Engineer: This site mixes exposed hydrophobic side chains with charged groups and stretches of open loop backbone, so a binder has to cover the greasy parts without leaving polar groups short of partners. The target is a helix-turn-helix transcriptional regulator from Streptococcus, and the binder is an 85-residue minibinder that meets it with two helices and their connecting loop.

The target sequence: MTQENSLQHYISLRVRQLRLEKGISQEKLSEMADLSTKYIHNVENQHYNLKIQSLEKIMSALEVTPKEFFNFSSFDTENLLTLTDQLSSLPLDVQEQLTKAFITIVKQYDKK

The starting binder: DDSFLNEEYVVDESGLSPEGRREVRRLLRLQEIMLLQFRAEQAMVKQLLAQKDDPEAGRRLLREMRRGLRAELRALRARIAAVAA

Co-folded model of the target and the binder:
Amino acid sequence: MTQENSLQHYISLRVRQLRLEKGISQEKLSEMADLSTKYIHNVENQHYNLKIQSLEKIMSALEVTPKEFFNFSSFDTENLLTLTDQLSSLPLDVQEQLTKAFITIVKQYDKK
Amino acid sequence: DDSFLNEEYVVDESGLSPEGRREVRRLLRLQEIMLLQFRAEQAMVKQLLAQKDDPEAGRRLLREMRRGLRAELRALRARIAAVAA
């Protein structure tokens, strides 16, 4: 995979993610952003060479700022830091029990 | 202009309880991670902009990203100051 594909892939996935979160179709988002009817389809599915002004229209229609759009956090970093800090302050036997419980919960989601 | 990313942020930990000192240091770790993530995000956007013919739109995009980060940093630093008070 090239660096070009990774960057365009991020934009395509992020647009799809935010669009689905709002519950709107590709055609509806194109309309809301004042873009051609198939524009979002092409962005999400063809690794289209997107104009920056078009990306700005898409972000505005999705009601996100550029900082919110270009956000690599896939997990709440603050909650993870808090959890780690609180676990490390507990007696080791309690830490072990909680760790086993977390692993059990994660395994249940992995079955799906 | 990325100079604010390198700005030193110093917290006076004298007089803090052990719990207060731990919380301040946790929030400082969060700040460090937030800045590292932003550098990666900005690098991706700068790569995207190098491939486009609209440098003013690109500069506007980066300005809005920096503005968002400054707001997040301000909020985080207010939390730190409250713990350190």

Analyst: The structures here are computed, and every verdict on binding is a prediction drawn from them, not a measurement. Each trial is compared with the reference, meaning the best design so far.

Engineer: In the binder's loop, Lys52 hydrogen-bonds to target Asn49 and the Leu50 backbone, and rests against target Ile52. Does K52D reduce affinity?

Analyst: No, predicted affinity rises sharply, and this variant becomes the reference. Asp52 still touches target Ile52 but trades the old hydrogen bonds for one to that residue's backbone, while binder Leu48 also gains contact with it. A short carboxylate is a good partner for a backbone NH, so it probably anchors the loop close to the target.

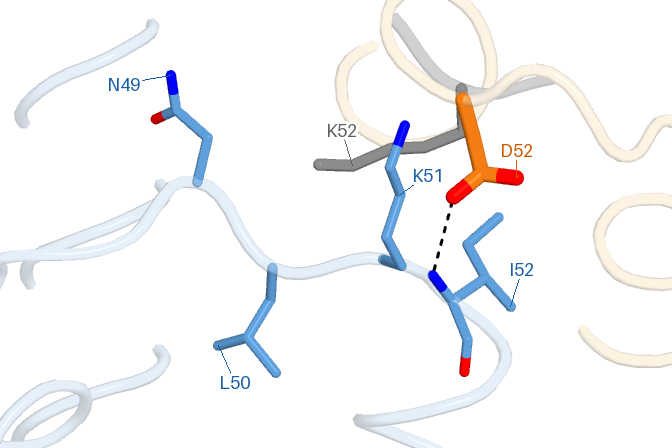
K52D beside target Asn49, Leu50, Lys51 and Ile52, with the old side chain gray, the new one orange and target residues blue. In every panel, a dashed line is a polar contact in that particular model; the text follows the consensus of the predictions, so the two can differ.

Engineer: With binder Asp52 bonded to the backbone of target Ile52, does D52I do anything to binding?

Analyst: Yes, it is predicted to weaken it greatly, so Asp52 stays. No reliable bound arrangement emerges. Isoleucine's side chain cannot hydrogen-bond, and hydrophobic bulk is apparently no substitute, even beside a hydrophobic target residue.

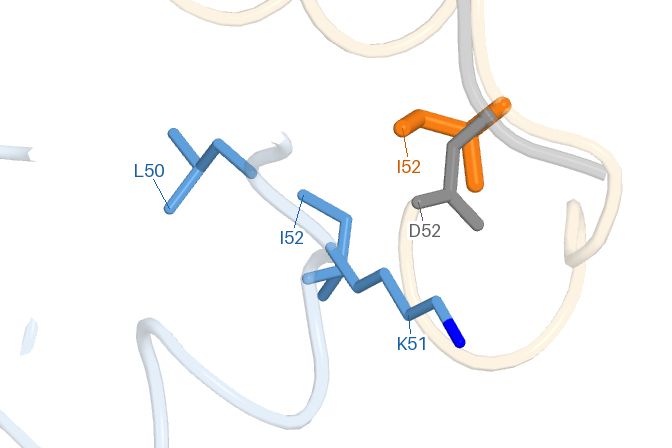
D52I near target Leu50, Lys51 and Ile52.

Engineer: Glu41, in the binder's first helix, forms a salt bridge with target Lys67, hydrogen-bonds to the Phe72 backbone and lies against Phe70, Asn71 and Phe72. What happens with E41Q?

Analyst: Predicted binding falls steeply, and the reference is unchanged. The binder cannot be placed with confidence. Glutamine has nearly the shape of glutamate without its charge, which suggests that the carboxylate matters here.

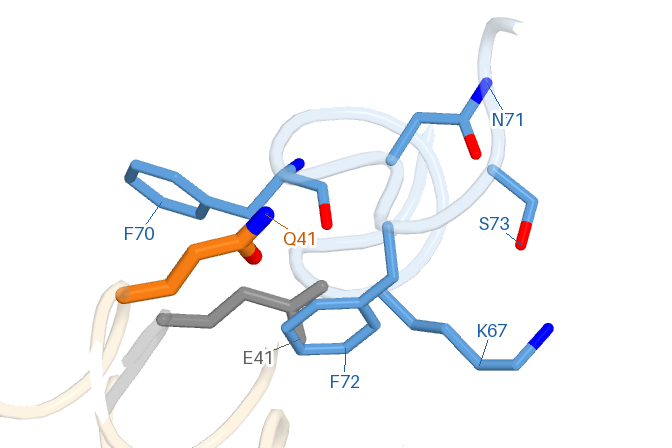
E41Q with target Lys67 and Phe70 through Ser73.

Engineer: Binder Asp54, in the loop, hydrogen-bonds to target Gln53. If the D54R variant were built, would it beat the reference?

Analyst: Probably not; it is predicted to fall far short, and Asp54 is kept. The modelled complex is too uncertain to show new contacts. A long, positive arginine may lose the bond to target Gln53 and sit poorly near target Lys51.

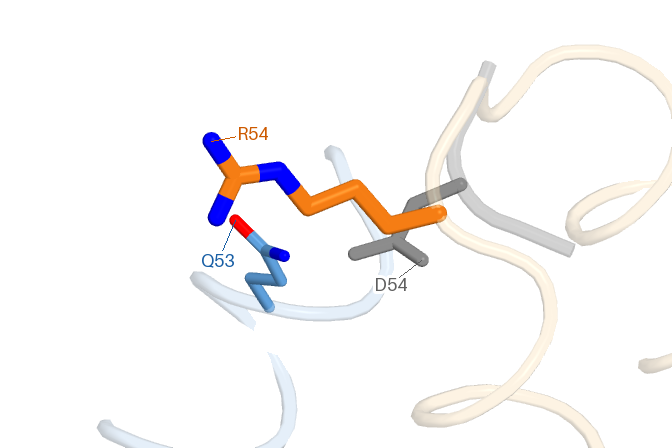
D54R beside target Gln53.

Engineer: Met65, in the binder's second helix, lies against target Pro66 and Phe70. Does M65W lower affinity?

Analyst: No, computed affinity increases, and M65W joins K52D in the reference. Trp65 contacts target Pro66 and Lys67 and hydrogen-bonds to the Phe70 backbone. Elsewhere, binder Gln47 reaches target Leu7, and binder Leu61 reaches target Ile52. The indole likely helps by combining a broad packing surface with an NH for a backbone carbonyl.

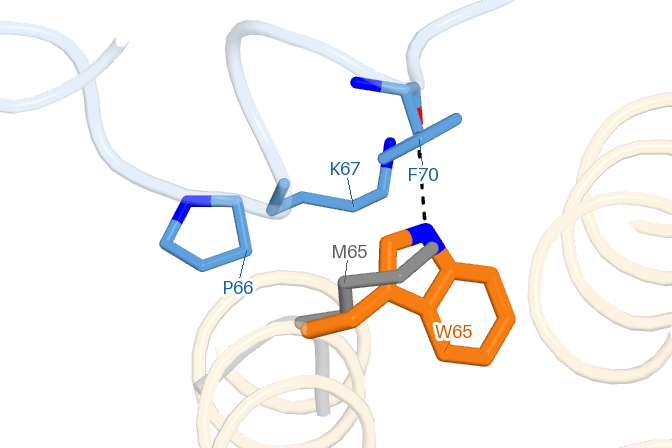
M65W with target Pro66, Lys67 and Phe70.

Engineer: Binder Leu48, in the first helix, touches target Leu7, Ile52 and Phe70. Does L48M affect binding at all?

Analyst: Not really, it is neutral in the prediction, and Leu48 remains. Methionine keeps target Leu7 and Ile52 and adds Ile11, Leu50 and Leu55, but leaves Phe70. Its wider reach may be offset by the cost of holding a flexible chain still.

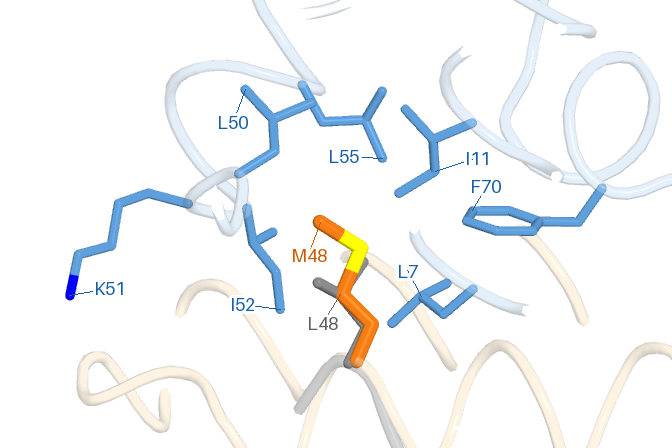
L48M among target Leu7, Ile11, Leu50, Ile52, Leu55 and Phe70.

Engineer: Binder Glu41 links target Lys67 with the Phe72 backbone. What happens to binding if E41D goes in?

Analyst: Modelled binding drops heavily, so the replacement is set aside. Asp41 only grazes target Phe70 and Ser73. Binder Gln37 gains a hydrogen bond to target Thr77, but binder Phe38, Ala40 and Leu48 lose target Lys67, Phe72 and Ile52, respectively. Charge alone seems insufficient when the side chain is a carbon too short to deliver it.

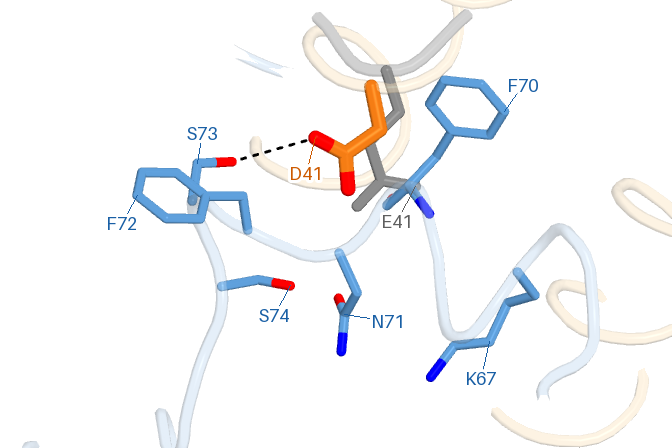
E41D with target Lys67 and Phe70 through Ser74.

Engineer: Suppose E41Q were built with Trp65 present, again altering the binder's partner for target Lys67 and Phe72. Would it outdo the reference?

Analyst: Probably not; it is expected to bind far more weakly, and Glu41 stays. Gln41 touches target Phe70 and bonds to its backbone, with neither the salt bridge nor the Phe72 bond. Binder Phe38 loses target Lys67, and both binder Leu61's packing and Trp65's hydrogen bond to target Phe70 disappear. The glutamate may therefore help hold its neighbours in position too.

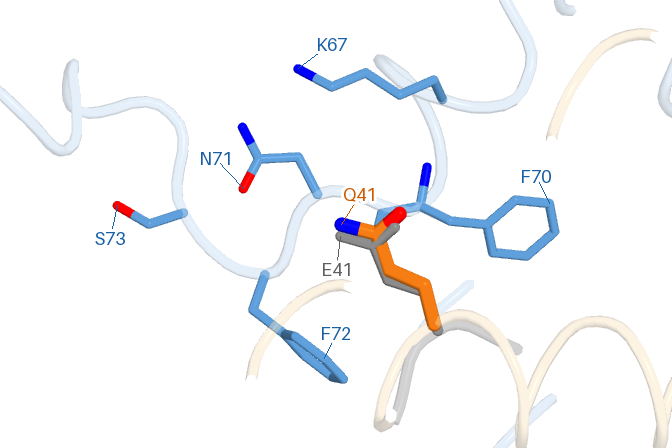
E41Q beside target Lys67, Phe70, Asn71 and Phe72.

Engineer: Binder Asp52 touches target Ile52 and bonds to its backbone. Does D52G reduce affinity?

Analyst: Yes, predicted affinity decreases, and Asp52 is retained. Glycine makes no lasting contact. Binder Asp53 takes over the backbone bond, while binder Leu49 loses target Ile52. The neighbouring aspartate probably compensates only in part for a looser loop.

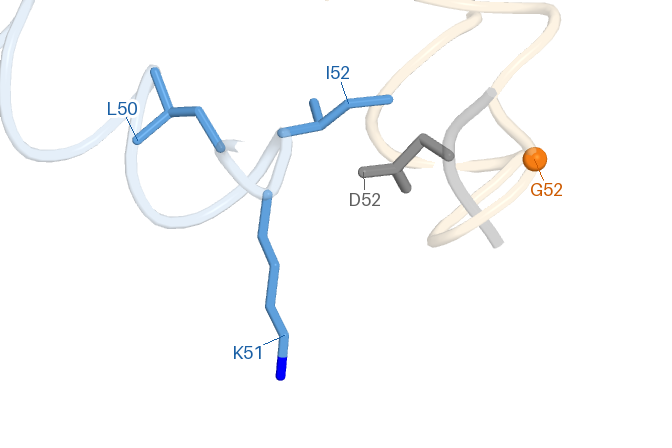
D52G near target Leu50, Lys51 and Ile52.

Engineer: Besides its polar bonds, binder Glu41 leans on target Phe70 and Phe72. Does E41V do anything to binding?

Analyst: Yes, it weakens computed binding severely, and the reference stands. There is no trustworthy docked structure. Valine could suit aromatic neighbours, but it is short and cannot form the salt bridge or side-chain hydrogen bond, which likely matters more.

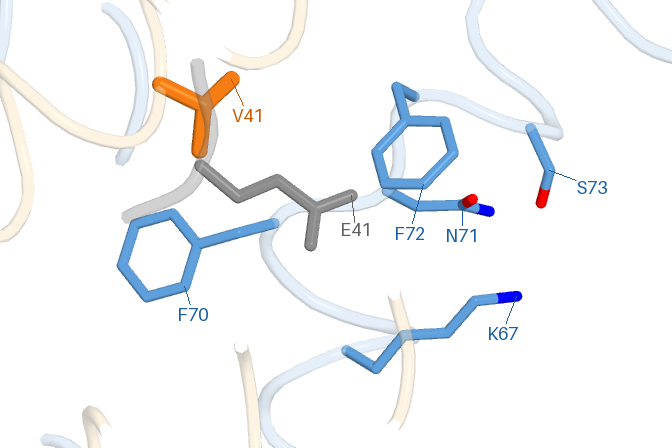
E41V with target Lys67 and Phe70 through Ser73.

Engineer: And what happens with E41R, where binder Glu41 pairs with target Lys67?

Analyst: Binding is predicted to decrease greatly, so Glu41 remains. The binder's placement is unresolved. Arginine offers length and hydrogen-bond donors, but its positive charge would be expected to repel the lysine that glutamate attracts.

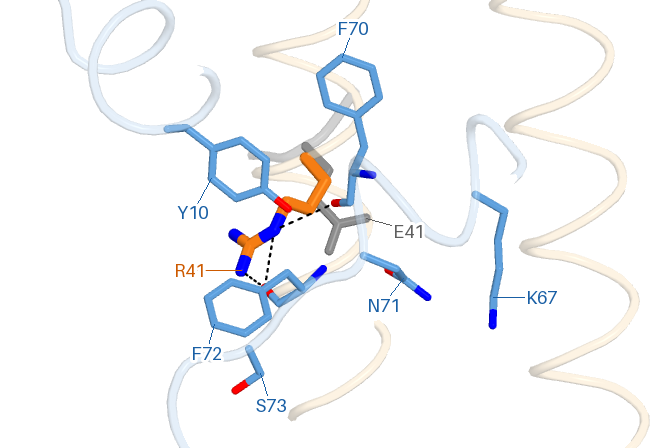
E41R with target Tyr10, Lys67, Phe70 and Phe72.

Engineer: Leu61, in the binder's second helix, sits against target Ile52, Pro66 and Phe70. Would an L61I variant beat the reference?

Analyst: Probably not; its predicted binding is weaker, and Leu61 stays. Ile61 keeps target Pro66 but meets Glu56 and Met59 in place of Ile52 and Phe70. The two side chains are the same size, so shape is the likely cause: branching next to the backbone points the bulk elsewhere and suits a helix less well.

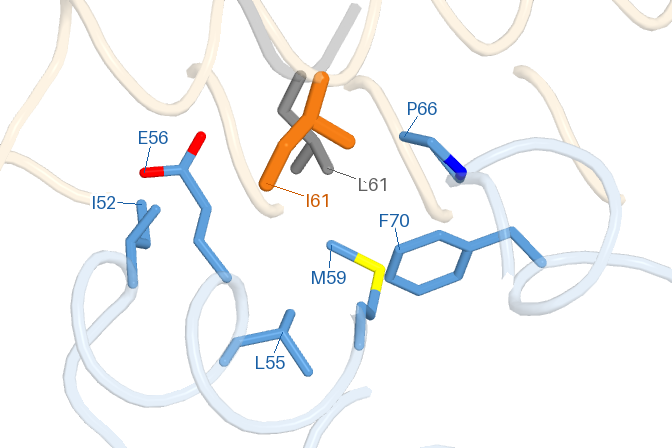
L61I among target Ile52, Glu56, Met59, Pro66 and Phe70.

Engineer: Does L61T reduce affinity, given binder Leu61's place among target Ile52, Pro66 and Phe70?

Analyst: Yes, modelled affinity falls a long way, and the reference holds. Thr61 hydrogen-bonds to target Glu56 and touches Pro66. Binder Trp65 gains packing against target Phe70, but binder Met44 loses it, and binder Ala40 loses target Phe72. The new polar bond apparently cannot repay the lost hydrophobic coverage.

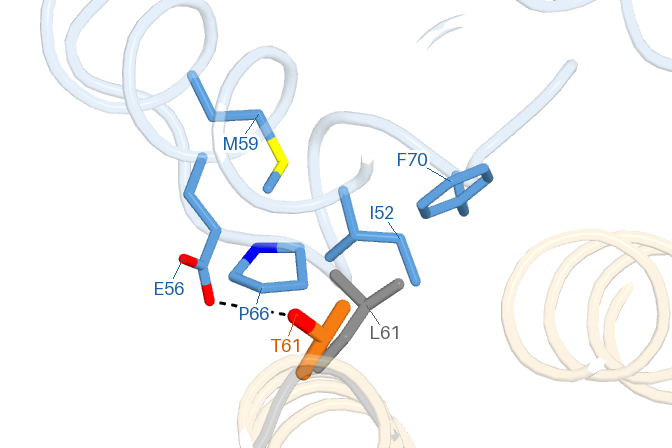
L61T with target Ile52, Glu56, Pro66 and Phe70.

Engineer: Does L61D, facing that same hydrophobic group of target residues, change binding?

Analyst: Yes, it is predicted to weaken it drastically and is not carried forward. No dependable complex results. Aspartate would put a charge against nonpolar surface and near the target's negative Glu56, both plausible penalties.

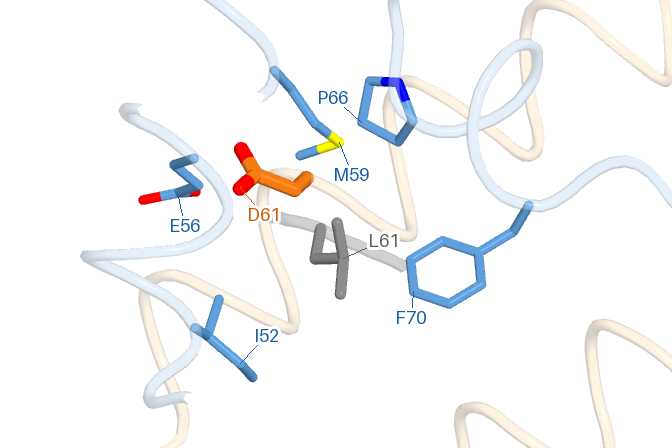
L61D laid onto the earlier design's pose, with target Ile52, Glu56, Met59, Pro66 and Phe70.

Engineer: Binder Leu61 spans target Ile52, Pro66 and Phe70, and L61V keeps the position nonpolar. What happens to binding?

Analyst: It decreases sharply in the prediction, so Leu61 is kept. Val61 touches target Glu56 and Pro66, and binder Gln51 picks up target Glu4. Valine branches like isoleucine but is smaller, so it probably leaves even more of the patch unfilled.

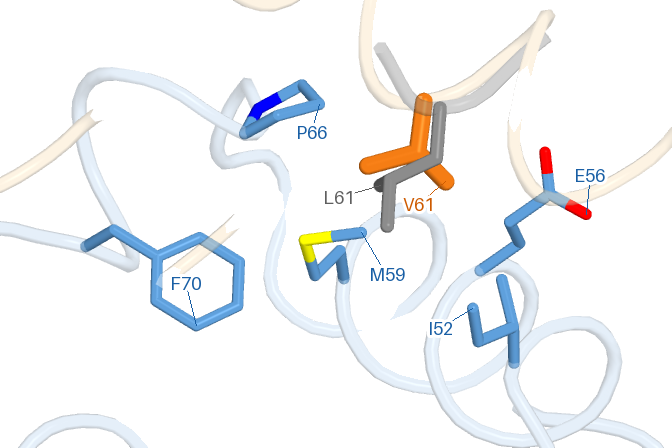
L61V with target Ile52, Glu56, Pro66 and Phe70.

Engineer: Met44, in the binder's first helix, nestles among target Leu7, Tyr10, Phe70 and Phe72. If built, would M44F bind better than the reference?

Analyst: Probably not; they are predicted to be about even, and Met44 stays. Phe44 keeps those partners and adds target Ser6. This largely aromatic patch seems to accept a ring, though methionine may already cover it adequately.

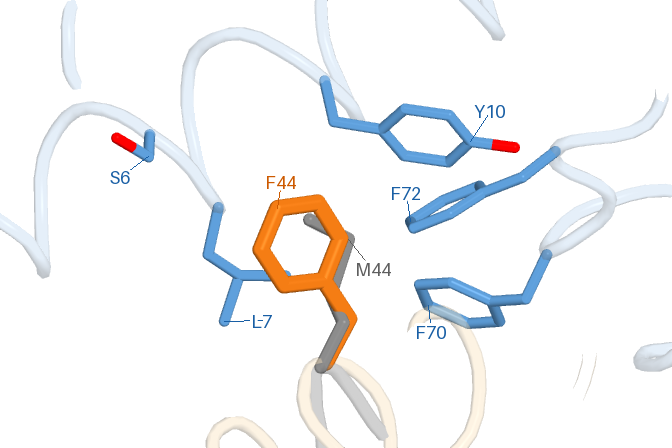
M44F among target Ser6, Leu7, Tyr10, Phe70 and Phe72.

Engineer: Binder Leu69, in the second helix, rests on target Lys67. Does L69A cost affinity?

Analyst: No, predicted affinity increases, and L69A enters the reference. Ala69 still touches target Lys67, while binder Leu48 loses target Phe70, so the contacts do not explain the gain. Alanine may favor the helix or ease crowding near binder Trp65.

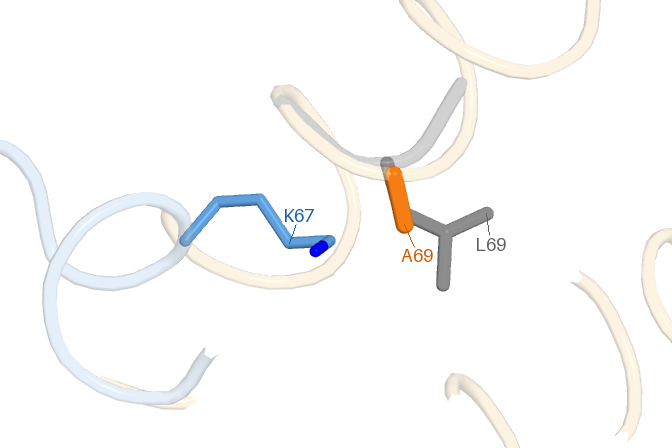
L69A beside target Lys67.

Engineer: Binder Leu49, in the first helix, contacts target Ile52. Does L49Y make any difference?

Analyst: Not really, computed binding is about the same, and Leu49 remains. Tyrosine only brushes target Ile52, which suggests that close packing from this position contributes little.

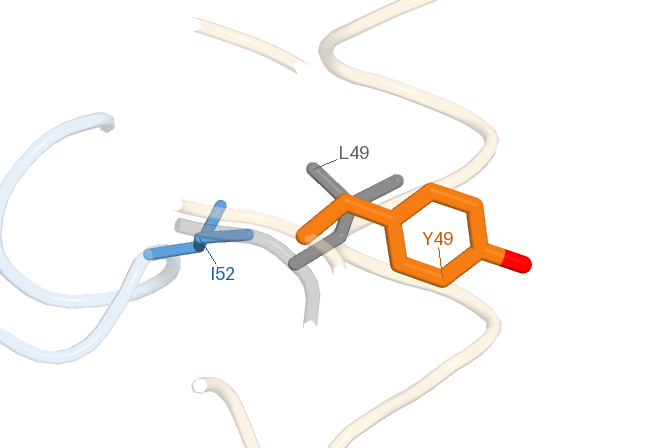
L49Y beside target Ile52.

Engineer: Binder Leu48 now touches target Leu7 and Ile52. What happens with L48K?

Analyst: Predicted binding stays about level, so the reference keeps Leu48. Lysine retains both contacts, adds target Ile11 and hydrogen-bonds to target Asn49 and the Leu50 backbone. Its carbon chain seems to stand in for leucine, while the new bonds may just repay the cost of drawing its charged tip out of water.

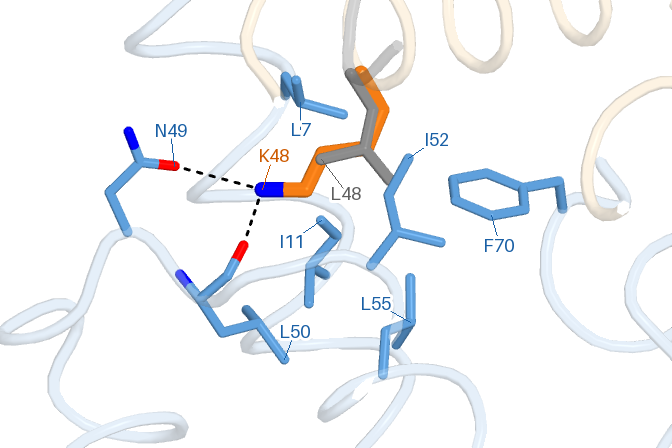
L48K among target Leu7, Ile11, Asn49, Leu50 and Ile52.

Engineer: Which design ranks highest overall?

Analyst: The K52D/M65W/L69A variant, which has a confidently modelled interface and is predicted to bind far better than the start.

Its sequence: DDSFLNEEYVVDESGLSPEGRREVRRLLRLQEIMLLQFRAEQAMVKQLLAQDDDPEAGRRLLREWRRGARAELRALRARIAAVAA

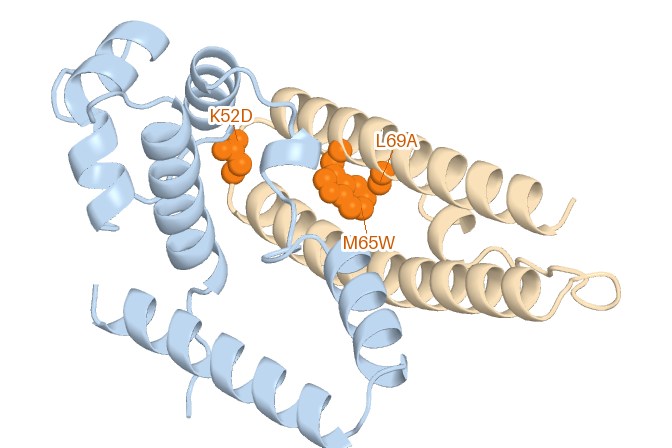
The whole final complex, with the target pale blue, the binder pale orange and side chains that differ from the start as orange spheres.

Engineer: So what does this target want from a binder?

Analyst: The predictions favor well-fitted hydrophobic packing alongside polar groups that reach the target's loop backbone. Binder position 41 calls for glutamate, with the charge and length to engage target Lys67 and the Phe72 backbone. Position 61 calls for leucine, whose shape spans target Ile52, Pro66 and Phe70. In the binder's loop, aspartate is favored at 52, for the backbone of target Ile52, and over arginine at 54, facing target Gln53. Tryptophan at binder position 65 both packs and bonds to the target's Phe70 backbone, and in its presence alanine does better than leucine at 69.

Binder positions 44, 48 and 49 look more tolerant, at least of the sizeable side chains tried, and extra contacts at 44 and 48 bring no clear predicted gain. The predictions argue against shortening, neutralizing or reversing the charge of Glu41, against beta-branched or polar residues at 61, and against giving up the hydrogen-bonding side chain at 52.